Changes to an antibody Fv against GTPase HflX

The target is GTPase HflX from Stieleria varia.

Target sequence: MKVSESDVAGTRCIIAGLVSAKDKDAPQHIDEVEAMLTRLGATVVGRVVQRRGVSSAKKPGGVTKMNAPLRAATIIGAGKVDELAAMASDRQADTVIFVNPLKTSQESRLKEITGCRVLSLG

Starting Fv, numbered sequentially along each chain: VH: EVQLQQSGPELVQPGASVKISCKTSGYTFTYYSMHWVKQSHGKSLEWIGGIRPRNDKTSYKQSFKDKATLTVDKSSSTAYMELNSLTSEDSAVYYCATWDGGYWGQGTLVTVSA VL: DILLTQSPAILSVSPGERVSFSCRASQSVEQYLHWFQQRINGSPRLLIEYADELVSGIPSRFSGSGSGTDFTLTINSVESEDIADYYCQQIHSYPYTFGSGTKLEIK

Folding the sequences together gives this model.
Amino acid sequence: MKVSESDVAGTRCIIAGLVSAKDKDAPQHIDEVEAMLTRLGATVVGRVVQRRGVSSAKKPGGVTKMNAPLRAATIIGAGKVDELAAMASDRQADTVIFVNPLKTSQESRLKEITGCRVLSLG
Amino acid sequence: EVQLQQSGPELVQPGASVKISCKTSGYTFTYYSMHWVKQSHGKSLEWIGGIRPRNDKTSYKQSFKDKATLTVDKSSSTAYMELNSLTSEDSAVYYCATWDGGYWGQGTLVTVSA
Amino acid sequence: DILLTQSPAILSVSPGERVSFSCRASQSVEQYLHWFQQRINGSPRLLIEYADELVSGIPSRFSGSGSGTDFTLTINSVESEDIADYYCQQIHSYPYTFGSGTKLEIK
């Protein structure tokens, strides 16, 4: 899903999501998302991005990628959900921009937990 | 294992009040708002209202605004519903449930008799 | 308030038959429609959330479809333990509302 100026102009946004621990470019990608949102007229008030821990690069026979999301009702883990909700309240956010695709149930749960509108870039 | 354990049945006289508890375990209490549902005689299910434990924000169906009061105790992970000024029309089973209906209490029978 | 109309009121089928339950909303609820099973003396049990998402632990013979105003719950091969009342609920807008239910009987 893409985000337009009419979606985010004048809003206070938090960028959230889950990224692979193997993705060395994730910080730059998140910076690019923030720049885009700012260009569209949003105020980015914070980030809550979880890196999924894996040691898949160490050896072929012993490599096991964590292939399940954390057990929270969202893609990010319970600790990160708590951090997101607290940040949304503390910084008066109205919108969460999620960098992963979301099922309707996951989007609804994030809306319930944060009290924010939720938009997915995935 | 997620559980919502409600307080036991209530037999009360008209005009009295009751306070029903819903003790939760097995999930983070502040993640989901807690909602209350009335099931009247037969098959009717009726949403009463909900409360967000994180900040005590409440929402009520208009017909229940003067009838029901929702509160939470975060330290015990327990939600409460108080029903006041009871009449025979309030006799029903009352359920607590998470907002999405994923977890329900066992129900509390309230019987209002003269 | 969003009215949910369930039809029929009673379904009577034989074991192994396919059965469908209808729920129609008086205005769009998008995908915010849930299906519940309630056995005699039991609490409601969530079967399908958000119109078509099967809840973990629910048998795969249950499925849901639809969006907007027309929704269907399907059991593709009814079993004797499926005897229950079935309700739809919308959580799109307050006040949340339920349909009046469909009773499933097994011959």

All structures and binding effects described here are computed predictions, not measurements.

Trial 1. VH Y32H/S33R/R52I and VL E49N change four positions. VH S33 and R52 both hydrogen-bond to target E112, and R52 adds a salt bridge. VH Y32 grazes target R109 and E112, while framework VL E49 pairs with R109. The calculation strongly disfavors the variant, and the parent sequence stays. No reliable pose emerges, perhaps because both polar partners of E112 are replaced at once.

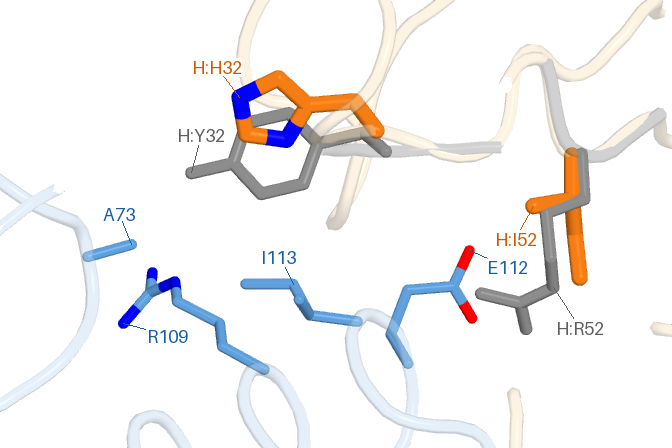
VH Y32H/R52I overlaid on the parent pose near target R109, E112 and I113, with old side chains gray, new ones orange and target residues blue. Each close-up shows one of several predicted models, with close polar atoms joined by dashes; the discussion ignores those that don't recur across predictions.

Trial 2. VH R54Q accompanies VL Y50V/E53D. VH R54 brushes target A85 and I113. VL Y50, in CDR-L2, lies against target T104, S105 and S108 and hydrogen-bonds to S108, while VL E53 bonds to S105. The predicted effect is strongly negative, with no dependable placement. The shorter VL side chains may not reach this helix.

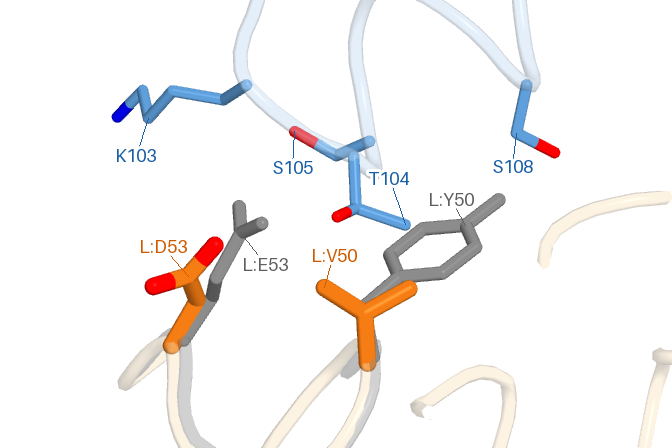
VL Y50V/E53D overlaid on the parent pose beside target K103, T104, S105 and S108.

Trial 3. VH Y31R/S33M and VL Q31I replace a CDR-H1 tyrosine resting on target V81 and D82, the serine bonded to target E112, and a glutamine skimming target T104. The variant underperforms badly in silico and cannot be placed with confidence. Methionine's lack of a hydroxyl for E112 is one possible cause.

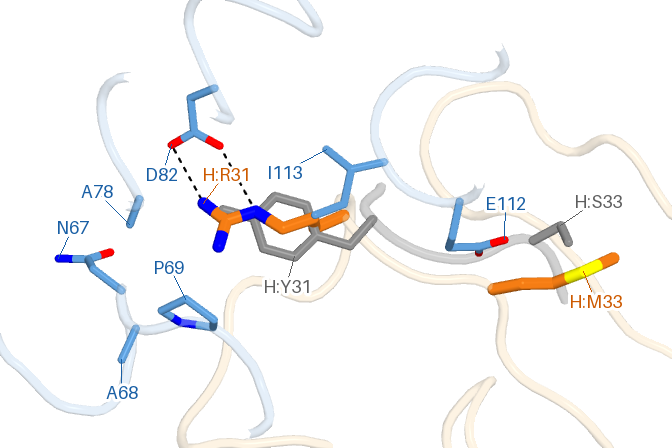
VH Y31R/S33M with target residues including D82, E112 and I113.

Trial 4. VH S33A/W99F/D100L is combined with VL Q31K. In CDR-H3, W99 covers target S108, R109 and E112, and D100 forms a salt bridge with R109. VH S33 bonds to target E112, and VL Q31 lightly meets T104. The set is predicted to diminish binding sharply. The pose is uncertain, but losing a hydroxyl, a charge and ring surface together plausibly costs too much.

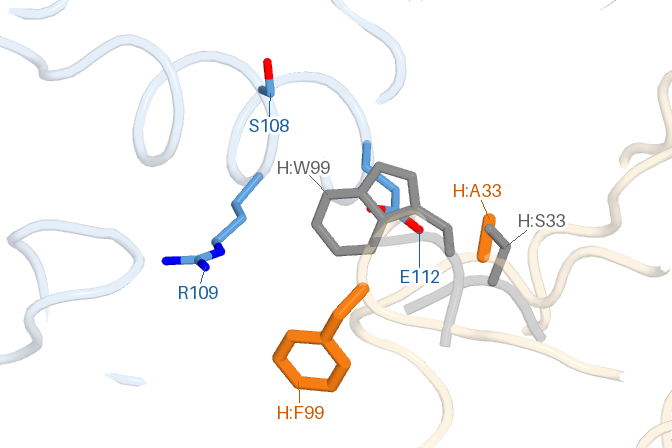
VH S33A/W99F beside target S108, R109 and E112.

Trial 5. VH Y31K alone replaces the ring lying on target V81 and D82. The modelled interface improves, and the variant becomes the parent sequence. The lysine forms a salt bridge with D82 and leans on target I113, so a positive tip on a long carbon stem probably suits this spot. Elsewhere, VL Q31 settles on target T104 and VL Y32 bonds to E107. However, VL E30 approaches the like-charged E107, and VL E49 loses its salt bridge.

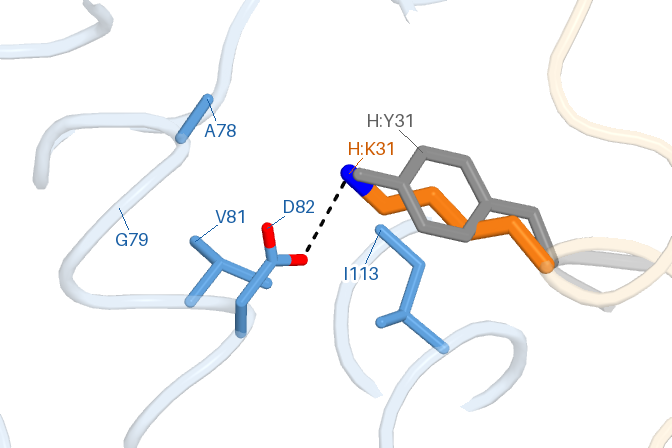
VH Y31K near target V81, D82 and I113.

Trial 6. VH W99Y changes the tryptophan spanning target S108, R109 and E112. The predicted effect is negative, and the parent sequence is kept. The pose shifts, leaving tyrosine against target L70 and E112, while VH K31 leaves I113 and VL Y32 leaves S108. With these neighbors, the smaller ring seems to support the helix contacts less well.

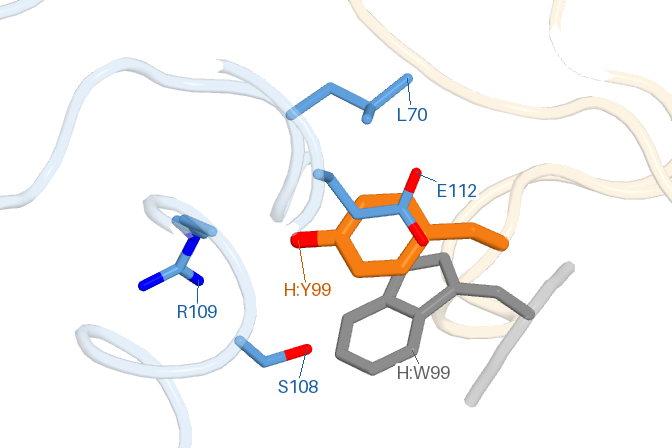
VH W99Y among target L70, S108, R109 and E112.

Trial 7. VH Y32R/R52G joins VL Y32S. VH Y32 now rests on target L70 and I113, and VH R52 holds E112. VL Y32 lies on target T104 and S108 and bonds to E107 and K111. The modelled interface deteriorates severely, leaving no trustworthy pose. Removing two rings and a partner of E112 probably strips away too much support.

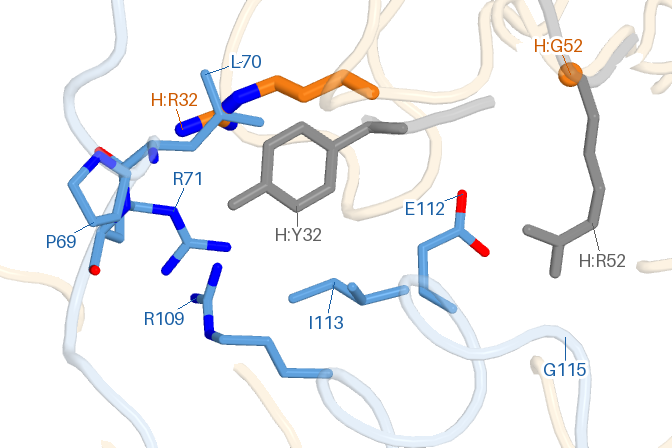
VH Y32R/R52G overlaid on the parent pose near target L70, E112 and I113.

Trial 8. VH Y32V comes with VL Q31K/S56Y. VH Y32 contacts target L70 and I113, VL Q31 contacts target T104, and VL S56 has no stable partner. The variant outperforms in silico, and all three changes carry forward. The valine meets target E112, the lysine still touches T104, and the new tyrosine finds no lasting contact. VL Y32 loses its bond to target E107, but VL E30 no longer sits near that acid. Reduced repulsion may help, though the contacts do not clearly explain the gain.

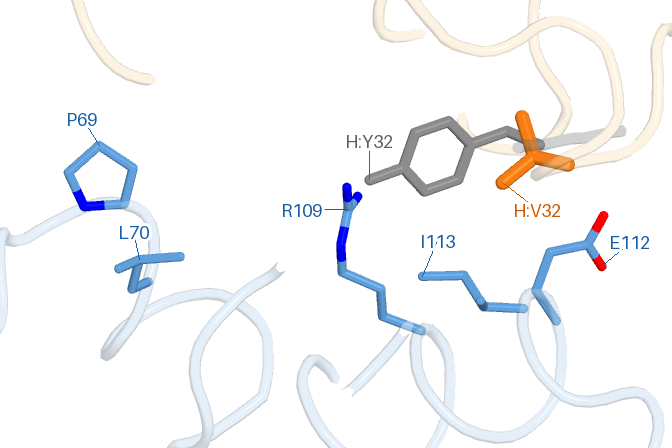
VH Y32V near target L70, E112 and I113.

Trial 9. VL Y50P changes the ring that covers target T104, S105 and S108 and bonds to S108. This single change is predicted to diminish binding greatly, and no credible pose remains. Proline offers neither the broad face nor the hydroxyl, and it may also distort CDR-L2.

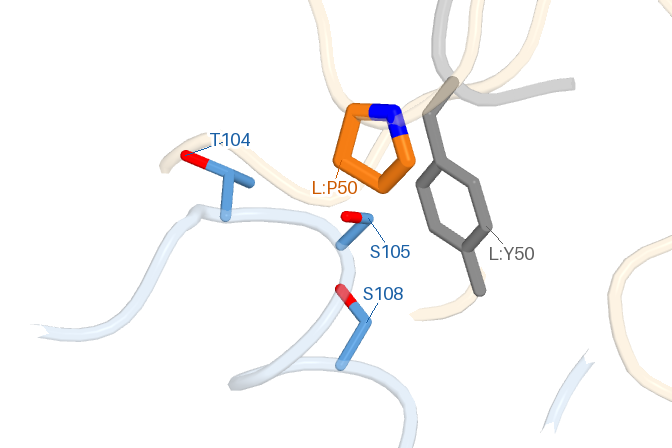
VL Y50P beside target T104, S105 and S108.

Trial 10. VH S33H/R52N and VL Y50F alter both polar partners of target E112 and the tyrosine bonded to target S108. The combination is heavily disfavored by the calculation, with an unresolved pose. Phenylalanine keeps the ring without its hydroxyl, but the VH changes could equally account for the loss.

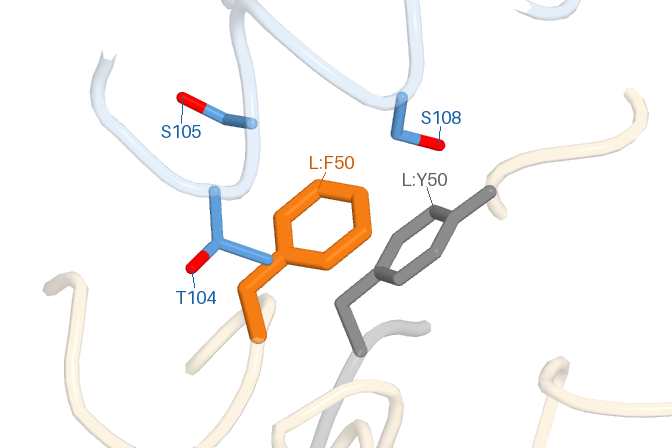
VL Y50F beside target T104, S105 and S108.

Trial 11. VH S33T/W99D is paired with VL Y32F/I91L. VH S33 and W99 converge on target E112, with W99 also covering S108 and R109. VL Y32 rests on target T104 and S108, which VL I91 just reaches. The variant underperforms by a wide margin in silico, without a settled pose. Aspartate may be repelled by E112, and even threonine might crowd the serine's site.

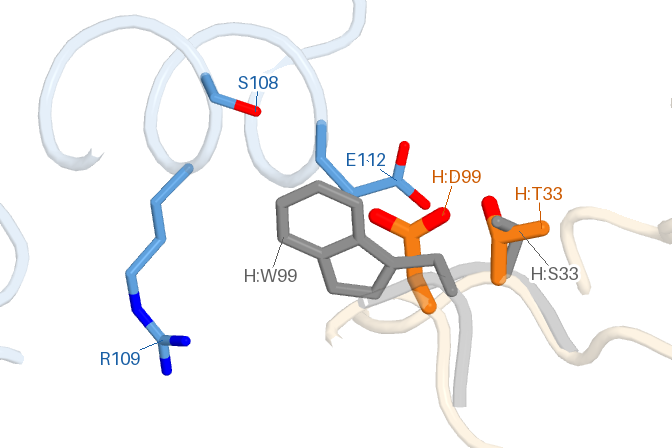
VH S33T/W99D overlaid on the parent pose at target S108, R109 and E112.

Trial 12. VH S33N and VL Y50M/E53T replace the hydrogen-bonding partners of target E112, S108 and S105, respectively. The predicted effect is markedly negative, and the placement is unreliable. Disturbing polar contacts at both ends of this helix is a likely reason.

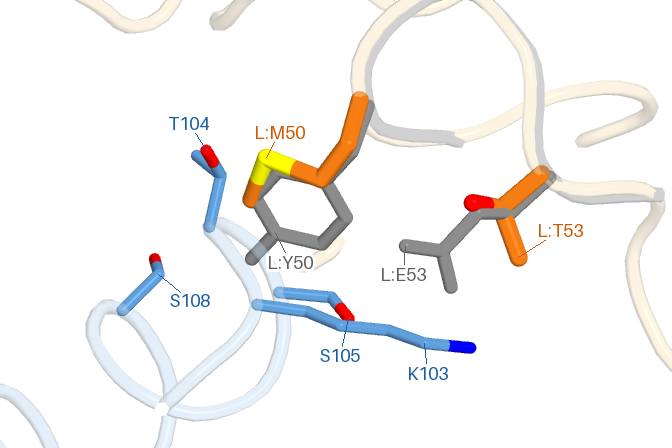
VL Y50M/E53T overlaid on the parent pose near target K103, T104, S105 and S108.

Trial 13. VH K31A/S33F goes with VL Y32F/Y50I. VH K31 pairs with target D82 and touches I113, VH S33 bonds to target E112, and both VL tyrosines lie on target T104 and S108. The modelled interface deteriorates drastically, so the parent sequence from trial 8 stands. No firm pose is found, possibly because every replacement removes a polar group.

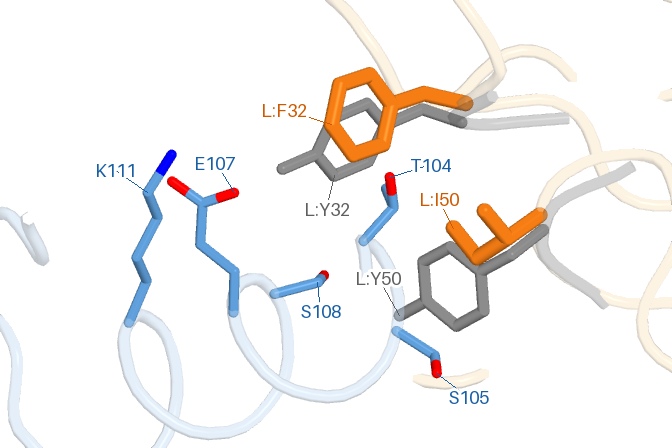
VL Y32F/Y50I overlaid on the parent pose near target T104, S105, E107 and S108.

Trial 14. VH V32Y/R52H/W99Y is combined with VL E30K. VH V32, R52 and W99 all contact target E112, with W99 also covering S108 and R109. VL E30 has no persistent contact. The set is predicted to boost binding and becomes the parent sequence. VH Y32 bonds to the backbone of target L70 and lies against L70, R109 and I113. VH H52 keeps the bond to the E112 backbone without the salt bridge, and VH R54 adds another. VH Y99 meets target L70 and E112, VH T98 reaches L70, and VH Y103 bonds to the P69 backbone. VL K30 grazes target E107. A fuller grip on the L70 loop may explain why VH W99Y, unfavorable alone, is accepted here, although no change can be credited separately.

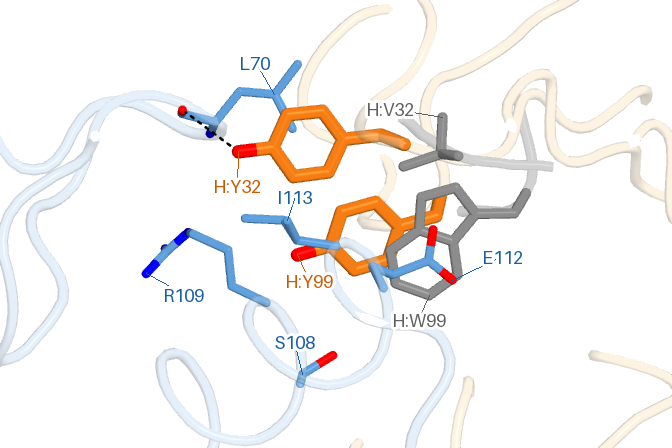
VH V32Y/W99Y among target L70, R109, E112 and I113.

Trial 15. VH K31Y accompanies VL E49H/Y56S. VH K31 pairs with target D82 and touches I113, VL E49 skims target N67 and P69, and VL Y56 now rests on target A68. The variant is favored by the calculation and is kept. VH Y31 hydrogen-bonds to D82 and contacts target A85 and I113, so, like lysine, it combines a polar tip with nonpolar contact. VL S56 still meets A68 and forms a backbone-to-backbone bond with N67, while VL H49 brushes target N67 and S105. VL E53 gains contacts with target K103 and the S105 backbone. Bonds from VH R54 to the target I113 backbone and from VL Y32 to E107 are lost. Better seating of CDR-L2 may contribute, but the three changes are not tested apart.

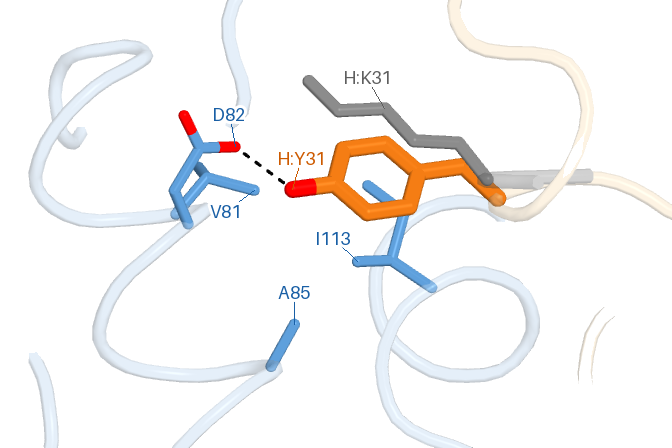
VH K31Y near target V81, D82, A85 and I113.

The best design overall comes from trial 15. It is predicted to bind far better than the start, with moderate confidence in its interface. Its net changes are VH R52H/W99Y and VL E30K/Q31K/E49H.

Final sequence: VH: EVQLQQSGPELVQPGASVKISCKTSGYTFTYYSMHWVKQSHGKSLEWIGGIHPRNDKTSYKQSFKDKATLTVDKSSSTAYMELNSLTSEDSAVYYCATYDGGYWGQGTLVTVSA VL: DILLTQSPAILSVSPGERVSFSCRASQSVKKYLHWFQQRINGSPRLLIHYADELVSGIPSRFSGSGSGTDFTLTINSVESEDIADYYCQQIHSYPYTFGSGTKLEIK

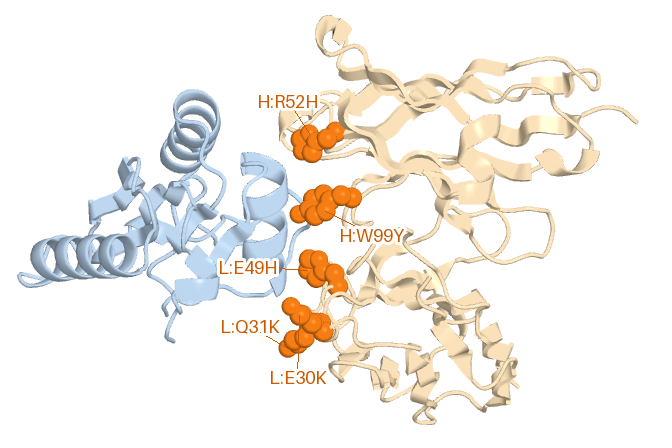
The final complex, with the target pale blue, the binder pale orange and side chains differing from the start as orange spheres.

The predictions favor a binder that holds the target helix from T104 to I113 together with the N67 to L70 loop. At target E112, they favor a small hydroxyl at VH 33, a hydrogen-bond donor such as histidine or arginine at VH 52, and an aromatic ring at VH 99. Near target T104, S105 and S108, they favor tyrosines at VL 32 and 50 and glutamate at VL 53. Target D82 and I113 suit a VH 31 side chain offering both a donor and nonpolar surface, as tyrosine and lysine do. The target loop is best met by tyrosines at VH 27, 32, 99 and 103 around L70, with backbone bonds from VL L54 and S56 to N67.

The calculations argue against replacing VH S33 or VL Y50. Every variant doing so fares far worse, although only VL Y50P is tested alone. They also discourage VH W99Y without accompanying changes and, more tentatively, acidic side chains near target E107 or E112.